# Mutating a nanobody against elongation factor 1-beta

The target was elongation factor 1-beta from Candidatus Pacearchaeota.

Target sequence: MIIAQLKVMPSSPEDDLTKIESNVTKKLEELEAKLHKNERQPIAFGLNALIFTILWPDKRSLDIVEEEIAKIDNVQSAEIIDARRAVG

Starting nanobody, the binder, numbered sequentially along its chain: QVKLQESGGGLVQPGGSLRLSCASSVPDIKFFVTGWYRQAPGKQRELVAGIFSHGLLIYADSVKGRFTISRDDAKNTVFLQMNSLTTEDTAVYYCNALRLLRRGIPQYWGQGTQVTVSS

Predicted complex (target, then binder):
Amino acid sequence: MIIAQLKVMPSSPEDDLTKIESNVTKKLEELEAKLHKNERQPIAFGLNALIFTILWPDKRSLDIVEEEIAKIDNVQSAEIIDARRAVG
Amino acid sequence: QVKLQESGGGLVQPGGSLRLSCASSVPDIKFFVTGWYRQAPGKQRELVAGIFSHGLLIYADSVKGRFTISRDDAKNTVFLQMNSLTTEDTAVYYCNALRLLRRGIPQYWGQGTQVTVSS
Repeated sequence: MIIAQLKVMPSSPEDDLTKIESNVTKKLEELEAKLHKNERQPIAFGLNALIFTILWPDKRSLDIVEEEIAKIDNVQSAEIIDARRAVG
Repeated sequence: QVKLQESGGGLVQPGGSLRLSCASSVPDIKFFVTGWYRQAPGKQRELVAGIFSHGLLIYADSVKGRFTISRDDAKNTVFLQMNSLTTEDTAVYYCNALRLLRRGIPQYWGQGTQVTVSS
């Protein structure tokens, strides 16, 4: 298992962050990722990064996560910013 | 090397006007979120105004209606027109630009320009 952090950037400071978080969470479940937590990180100009910590199977590429999450409405970008092997 | 250079600060009387400029050596500033922060002595740096690549303009409540942000893509420059200035607007004004790339969020700050509103 891999523990990964996915950083999702909304396209506008006016976007409904709760709705984006819900849509990302639903997509992560469809991809069979296990959501450990999510948190908001202020960046600038009223924009917040949404950081999702997920468990992911070793044998599957994380690229699919970035690709599918970036397609969600009001998501400007999605990037895996950290990935490490989980113990246990 | 300086990537964003502010100019146009100075001393002005209450009720007066100033226009700040932020010249960018970062190419195609139009693809960035750009804008202005300010920091008064003893206070935290605060957002003043921003202009998004897709045209959204944002303003702090304290400056709404008095300040106008704009961008000249040909000059690669962002402007802040400040009207009806009060002593509460006295601060160092900083230009900031960031871009949301697929990988990373490059961000640049200018060195700041002093605005002093005083009788």

Every structure and binding outcome here was predicted by computation, and none was measured.

## Design 1: G35A and I105T

In the starting binder, G35 in CDR1 grazed target F45, and I105 in CDR3 rested against target K7 and M9. Against the start, which served as the running best, the pair was predicted to bind far more weakly. No reliable pose emerged. Alanine may have crowded F45, or the smaller, polar threonine may have covered M9 poorly, but the two effects could not be separated.

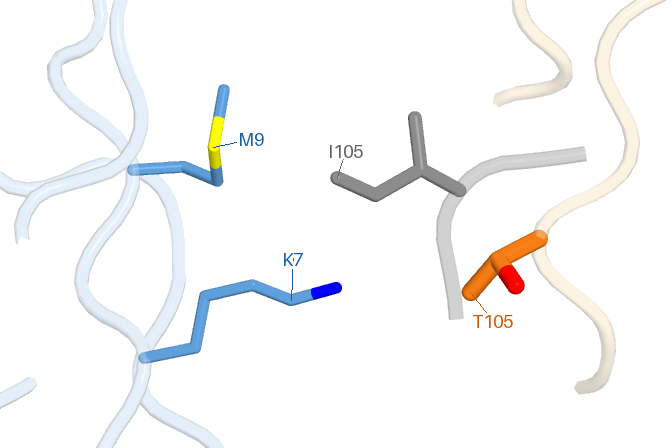
I105T near target K7 and M9, with the variant overlaid on the earlier pose, the old side chain gray, the new one orange and target residues blue. The close-ups each come from a single predicted structure, whose polar contacts are dashed; the text counts only contacts that most of the models share.

## Design 2: G35Y and L101K

This design again altered binder G35, beside target F45, along with CDR3 residue L101, which brushed target S77. The modelled grip on the target was greatly loosened, and the binder could not be placed with confidence. Both failures had put a side chain at position 35, hinting at a shortage of room, though each included another mutation.

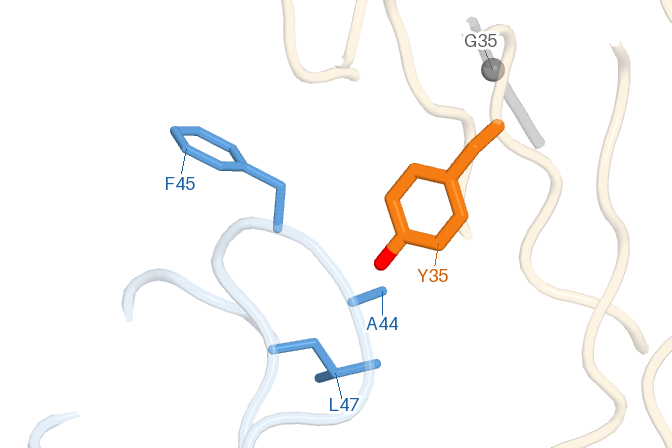
G35Y with target A44, F45 and L47.

## Design 3: H54M

Binder H54, in CDR2, lay in light contact with target S11 and S12. With H54M applied, binding was expected to weaken. Methionine found no steady partner, although binder L100 gained packing against target L47. The polar histidine may have suited the two serines better, but such faint contacts explained little.

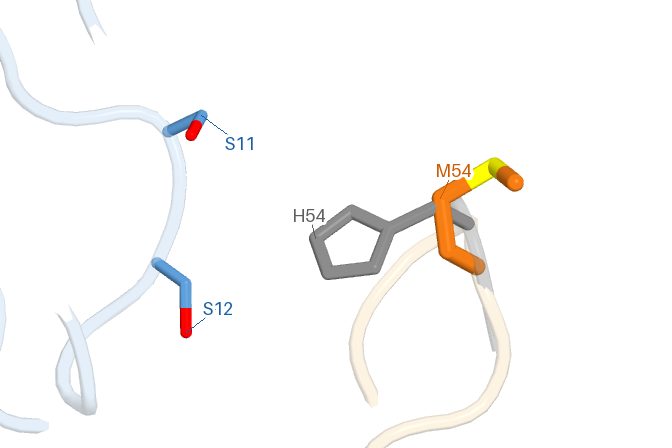
H54M with target S11 and S12.

## Design 4: R103T

Binder R103, in CDR3, formed a salt bridge with target E66 and lay against target E79. R103T yielded a looser predicted binder. Threonine only skimmed E79, the salt bridge was gone, and neighbouring G104 lost its backbone hydrogen bond to E79. A long, positive side chain probably both matched this acidic patch and held the loop in place.

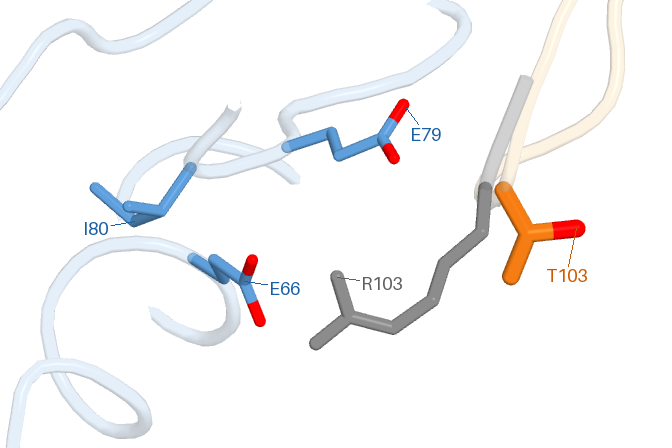
R103T with target E66, E79 and I80.

## Design 5: F52Y and N96R

Binder F52, in CDR2, sat against target P13, F45 and L47, while N96, in CDR3, touched F45. Compared with the running best, the double mutant was computed to bind more strongly, and both mutations were carried forward.

Y52 kept the ring's packing and added a hydrogen bond to the backbone of target F45. R96 reached target A44 as well as F45 and hydrogen-bonded to the backbone of target I43, although that bond did not appear consistently in later models. Each residue plausibly helped secure this target loop, so neither could take sole credit.

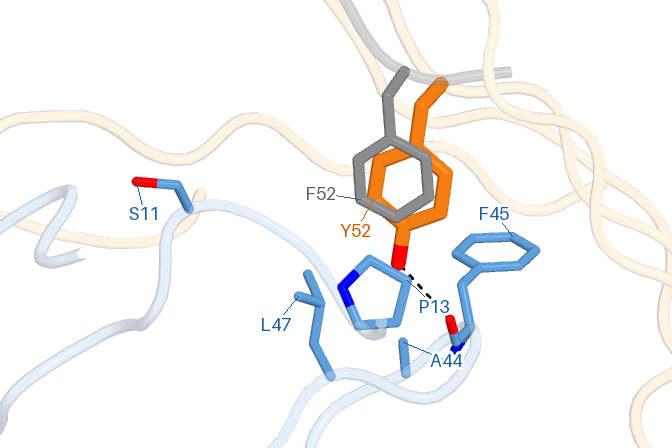
F52Y with target S11, P13, A44, F45 and L47.

## Design 6: G104N

The backbone of binder G104, in CDR3, made a hydrogen bond to target E79. Replacing it with asparagine loosened the predicted grip. N104 made no lasting contact, and binder R103 lost both its packing on E79 and the salt bridge it formed with that residue in the running best. Glycine can adopt backbone angles that other residues find costly, and the loop may have needed them.

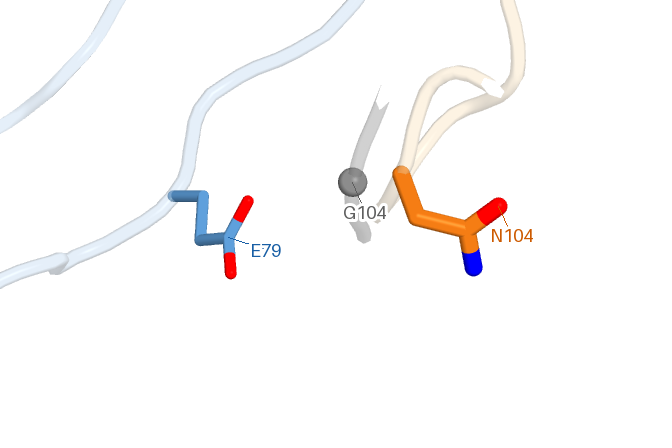
G104N with target E79.

## Design 7: G104H

Histidine was next to replace binder G104, the backbone partner of target E79. With this mutation, the hold on the target was expected to weaken. H104 did not engage the target, and packing was lost between binder R103 and target E79, binder L100 and target M9, and binder Y52 and target L47. The spread of these losses suggested a disturbed loop that affected how the binder sat.

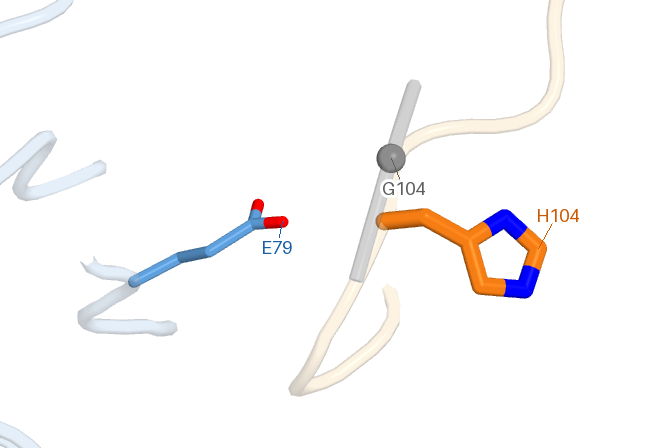
G104H with target E79.

## Design 8: L98V and G104L

Binder L98, in CDR3, covered target A44 and F45, and G104 supplied the bond to target E79. Mutating both gave a looser binder in the prediction. V98 retained both partners, whereas L104 had none, and binder Y52, R96 and L100 each lost some packing. The earlier single mutations made position 104 the likelier cause, leaving the effect of valine unknown.

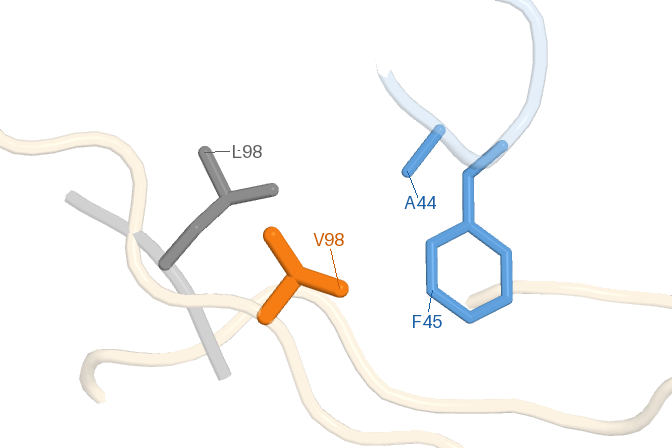
L98V with target A44 and F45.

## Design 9: Y52I and L98M

Binder Y52 contacted target P13, F45 and L47 and bonded to the F45 backbone, while L98 lay on target A44 and F45. Relative to the running best, predicted binding was much weaker. M98 kept the leucine's partners, but I52 lost target L47 and the hydrogen bond. This pointed toward the missing tyrosine, without clearing the methionine.

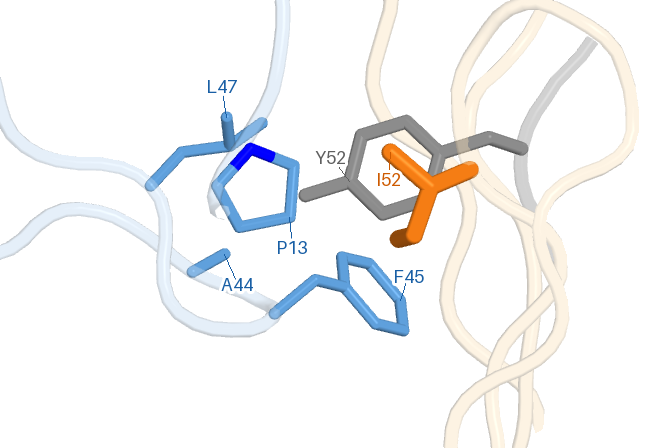
Y52I with target P13, A44, F45 and L47.

## Design 10: Y52F and G104E

The binder was altered at its hydrogen bonds to target F45 and E79, made by Y52 and G104 respectively. Its modelled grip was thereby loosened. F52 preserved the packing but, lacking a hydroxyl, lost the bond. E104 made no stable contact and may have been repelled by E79. Since other replacements of G104 had fared poorly alone, the value of the hydroxyl remained unresolved.

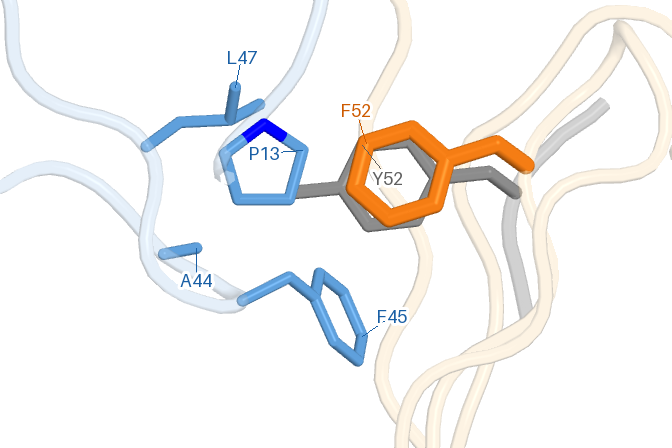
Y52F with target P13, A44, F45 and L47.

## Design 11: Q107E

Binder Q107, in CDR3, made only glancing contact with target I43. When Q107E was applied, predicted binding stayed about the same, and the mutation was not kept. E107 had no steady partner, so the position was probably peripheral. Binder R96 and L100 lost packing on target A44 and M9, and R103 lost its bridge to target E79, showing that individual contacts could vanish without changing the outcome.

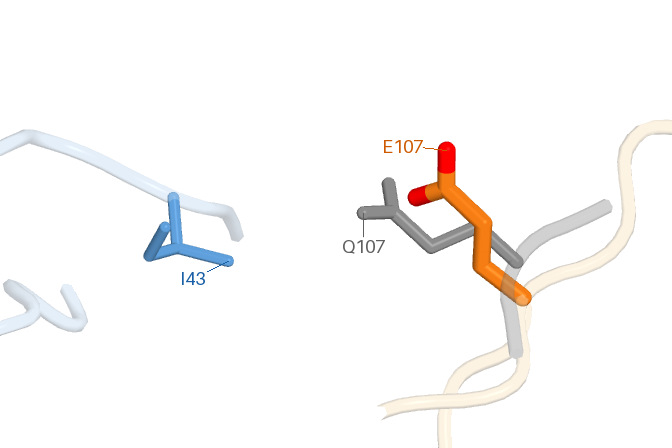
Q107E with target I43.

## Design 12: L100I

Binder L100, in CDR3, nestled against target M9, L47 and Q76. L100I yielded a tighter predicted binder and became the new running best. Isoleucine kept M9 and Q76 but gave up target L47, so added contacts did not explain the gain. Its branch close to the backbone may have stiffened the loop or fitted the surface more neatly.

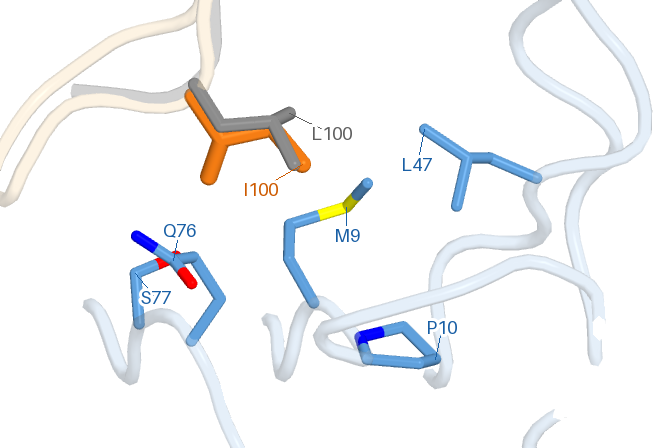
L100I with target M9, P10, L47, Q76 and S77.

## Design 13: V33F and R103N

Binder V33, in CDR1, leaned on target F45, and R103 formed salt bridges with target E66 and E79. Against the running best, computed binding was far weaker, with no trustworthy pose. Asparagine, like threonine before it, lacked arginine's charge and reach. A bulky phenylalanine may also have obstructed F45, although V33F was never tested alone.

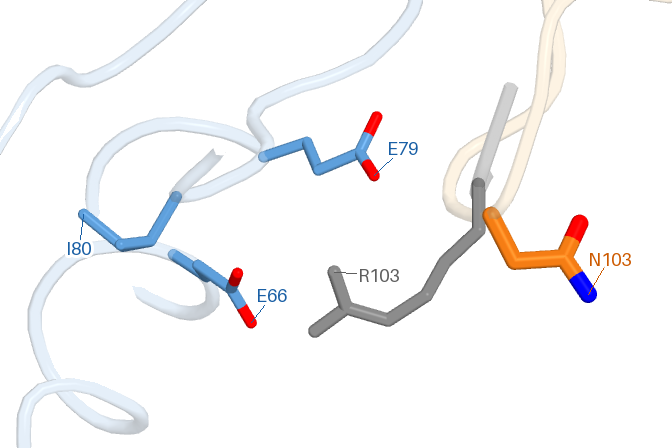
R103N with target E66, E79 and I80, the variant overlaid on the earlier pose.

## Design 14: G35W

Here binder G35, just touching target F45, was mutated by itself to tryptophan. The predicted grip was drastically loosened, and no convincing complex formed in the model. This isolated position 35 as sufficient to upset the interface, probably because the large ring occupied space that F45 needed.

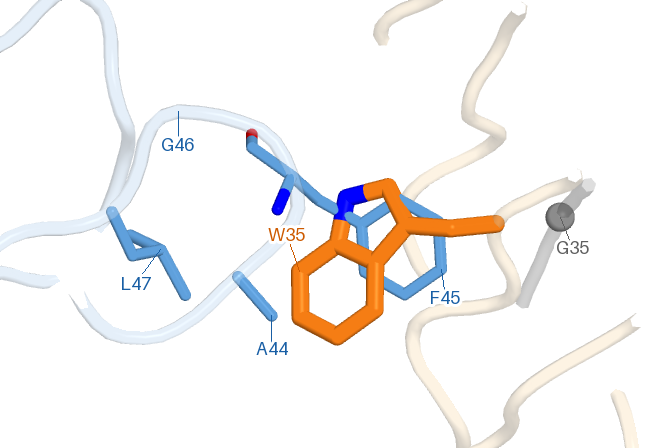
G35W with target A44, F45, G46 and L47, the variant overlaid on the earlier pose.

## Design 15: Y52I and I100L

Binder Y52 held target P13, F45 and L47, while I100 met target M9 and Q76. With isoleucine at 52 and leucine restored at 100, binding was expected to weaken sharply.

The pose shifted. I52 touched only target L47, L100 moved to target I43, binder L56 slid from target P13 and E14 to S12, and binder R103 lost its bridge to target E66. Because leucine at 100 had supported the original pose in earlier designs, Y52I was the likely cause of the shift.

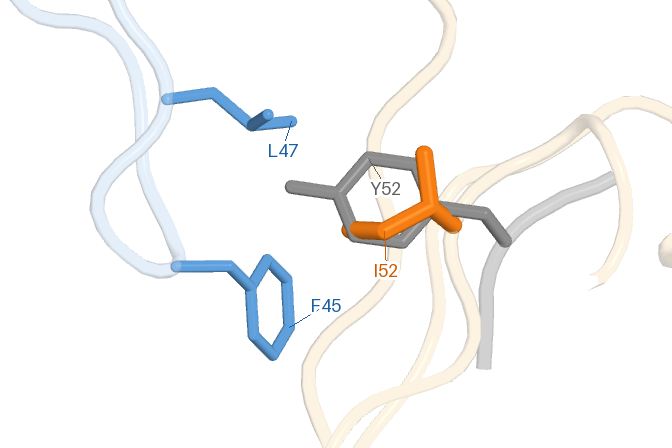
Y52I with target F45 and L47, the old binder overlaid on the new pose.

## Design 16: Y52F and L56G

Two CDR2 residues of the binder were changed: Y52, bonded to target F45, and L56, which lay across target P13 and E14. The result was a looser predicted binder. F52 kept target P13 and L47 but lost F45, G56 made no steady contact, and binder R103 lost its bridge to target E79. Losing either the hydroxyl or the leucine's cover could have been responsible.

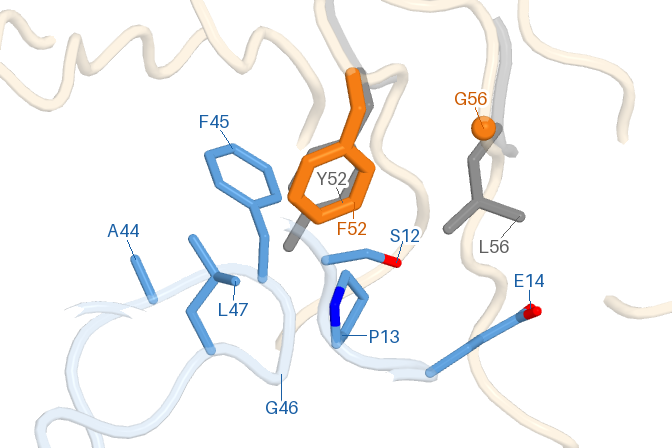
Y52F and L56G with target S12, P13, E14, A44, F45, G46 and L47.

## Design 17: T34L and Y52V

Binder T34, in CDR1, only grazed target F45, whereas Y52 both packed against it and bonded to its backbone. Beside the running best, the pair was predicted to be weaker. L34 remained marginal, and V52 lost the bond and target L47.

Binder V33 picked up target L47, and binder S53 gained packing on target S12 and a hydrogen bond to the target S11 backbone. These contacts may have made the setback milder than in the Y52I designs, though the accompanying mutations differed.

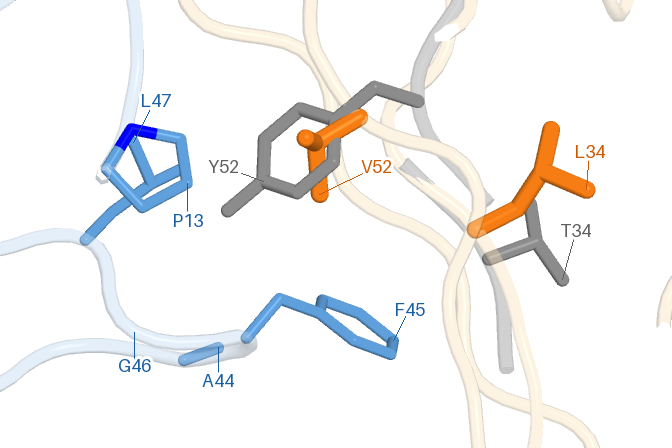
Y52V and T34L with target P13, A44, F45, G46 and L47.

## Design 18: G35V

Binder G35, at the edge of target F45, was changed to valine alone. The modelled grip was severely loosened, and again no dependable pose was found. Valine is much smaller than tryptophan, so the space beside F45 appeared to leave little room for any side chain.

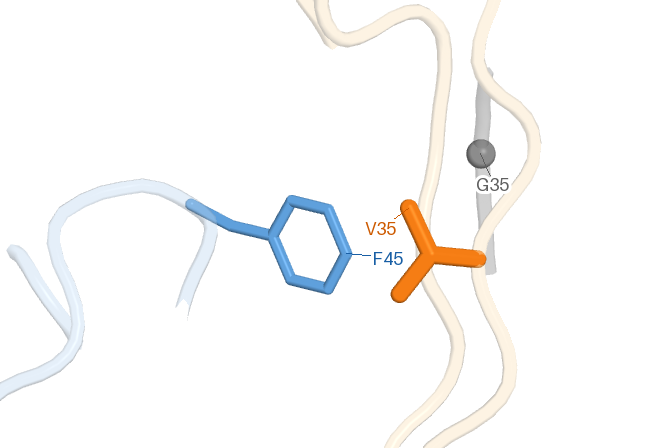
G35V with target F45.

## Design 19: T34M and R96Q

Binder T34 brushed target F45, while R96 pressed against target A44 and F45. With both mutations applied, binding was expected to weaken. M34 still scarcely met the target, and Q96 kept F45 but lost A44. Arginine's longer reach may have mattered, although an effect of M34 could not be excluded.

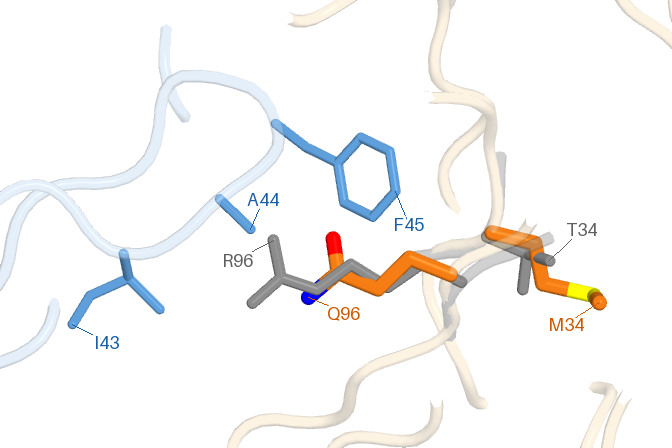
R96Q and T34M with target I43, A44 and F45.

## The best design and what the target favored

The best overall was design 12, carrying F52Y, N96R and L100I. It was predicted to bind better than the start, with moderate confidence in the modelled interface.

Final sequence: QVKLQESGGGLVQPGGSLRLSCASSVPDIKFFVTGWYRQAPGKQRELVAGIYSHGLLIYADSVKGRFTISRDDAKNTVFLQMNSLTTEDTAVYYCRALRILRRGIPQYWGQGTQVTVSS

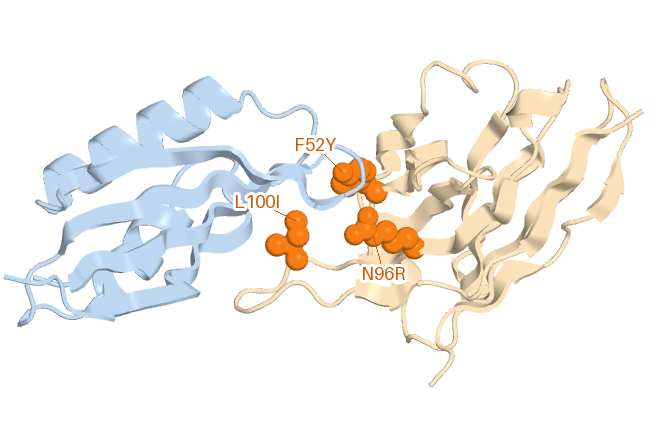
The final complex, with the target pale blue, the binder pale orange and side chains that differ from the start as orange spheres.

The predictions favored a binder that enclosed target F45. Binder V33, L47, I58 and L98 provided hydrophobic packing, while Y37 and Y52 added aromatic rings and hydrogen bonds to the F45 backbone. Tyrosine at 52 and the long arginine at 96, which also reached target A44, were favored as a pair. Around this centre, binder L56 covered target P13 and E14, I100 and I105 lay on target M9, and isoleucine was preferred to leucine at 100.

At the acidic patch of target E66 and E79, the predictions favored a long, positive side chain at binder 103, followed by glycine at 104 with its backbone bond to E79. They disfavored short, neutral residues at 103, branched aliphatic residues in place of Y52, methionine at 54 and every replacement tried for G104. Most consistently, they favored leaving binder position 35 as glycine, since every design with a side chain there lost a reliable pose.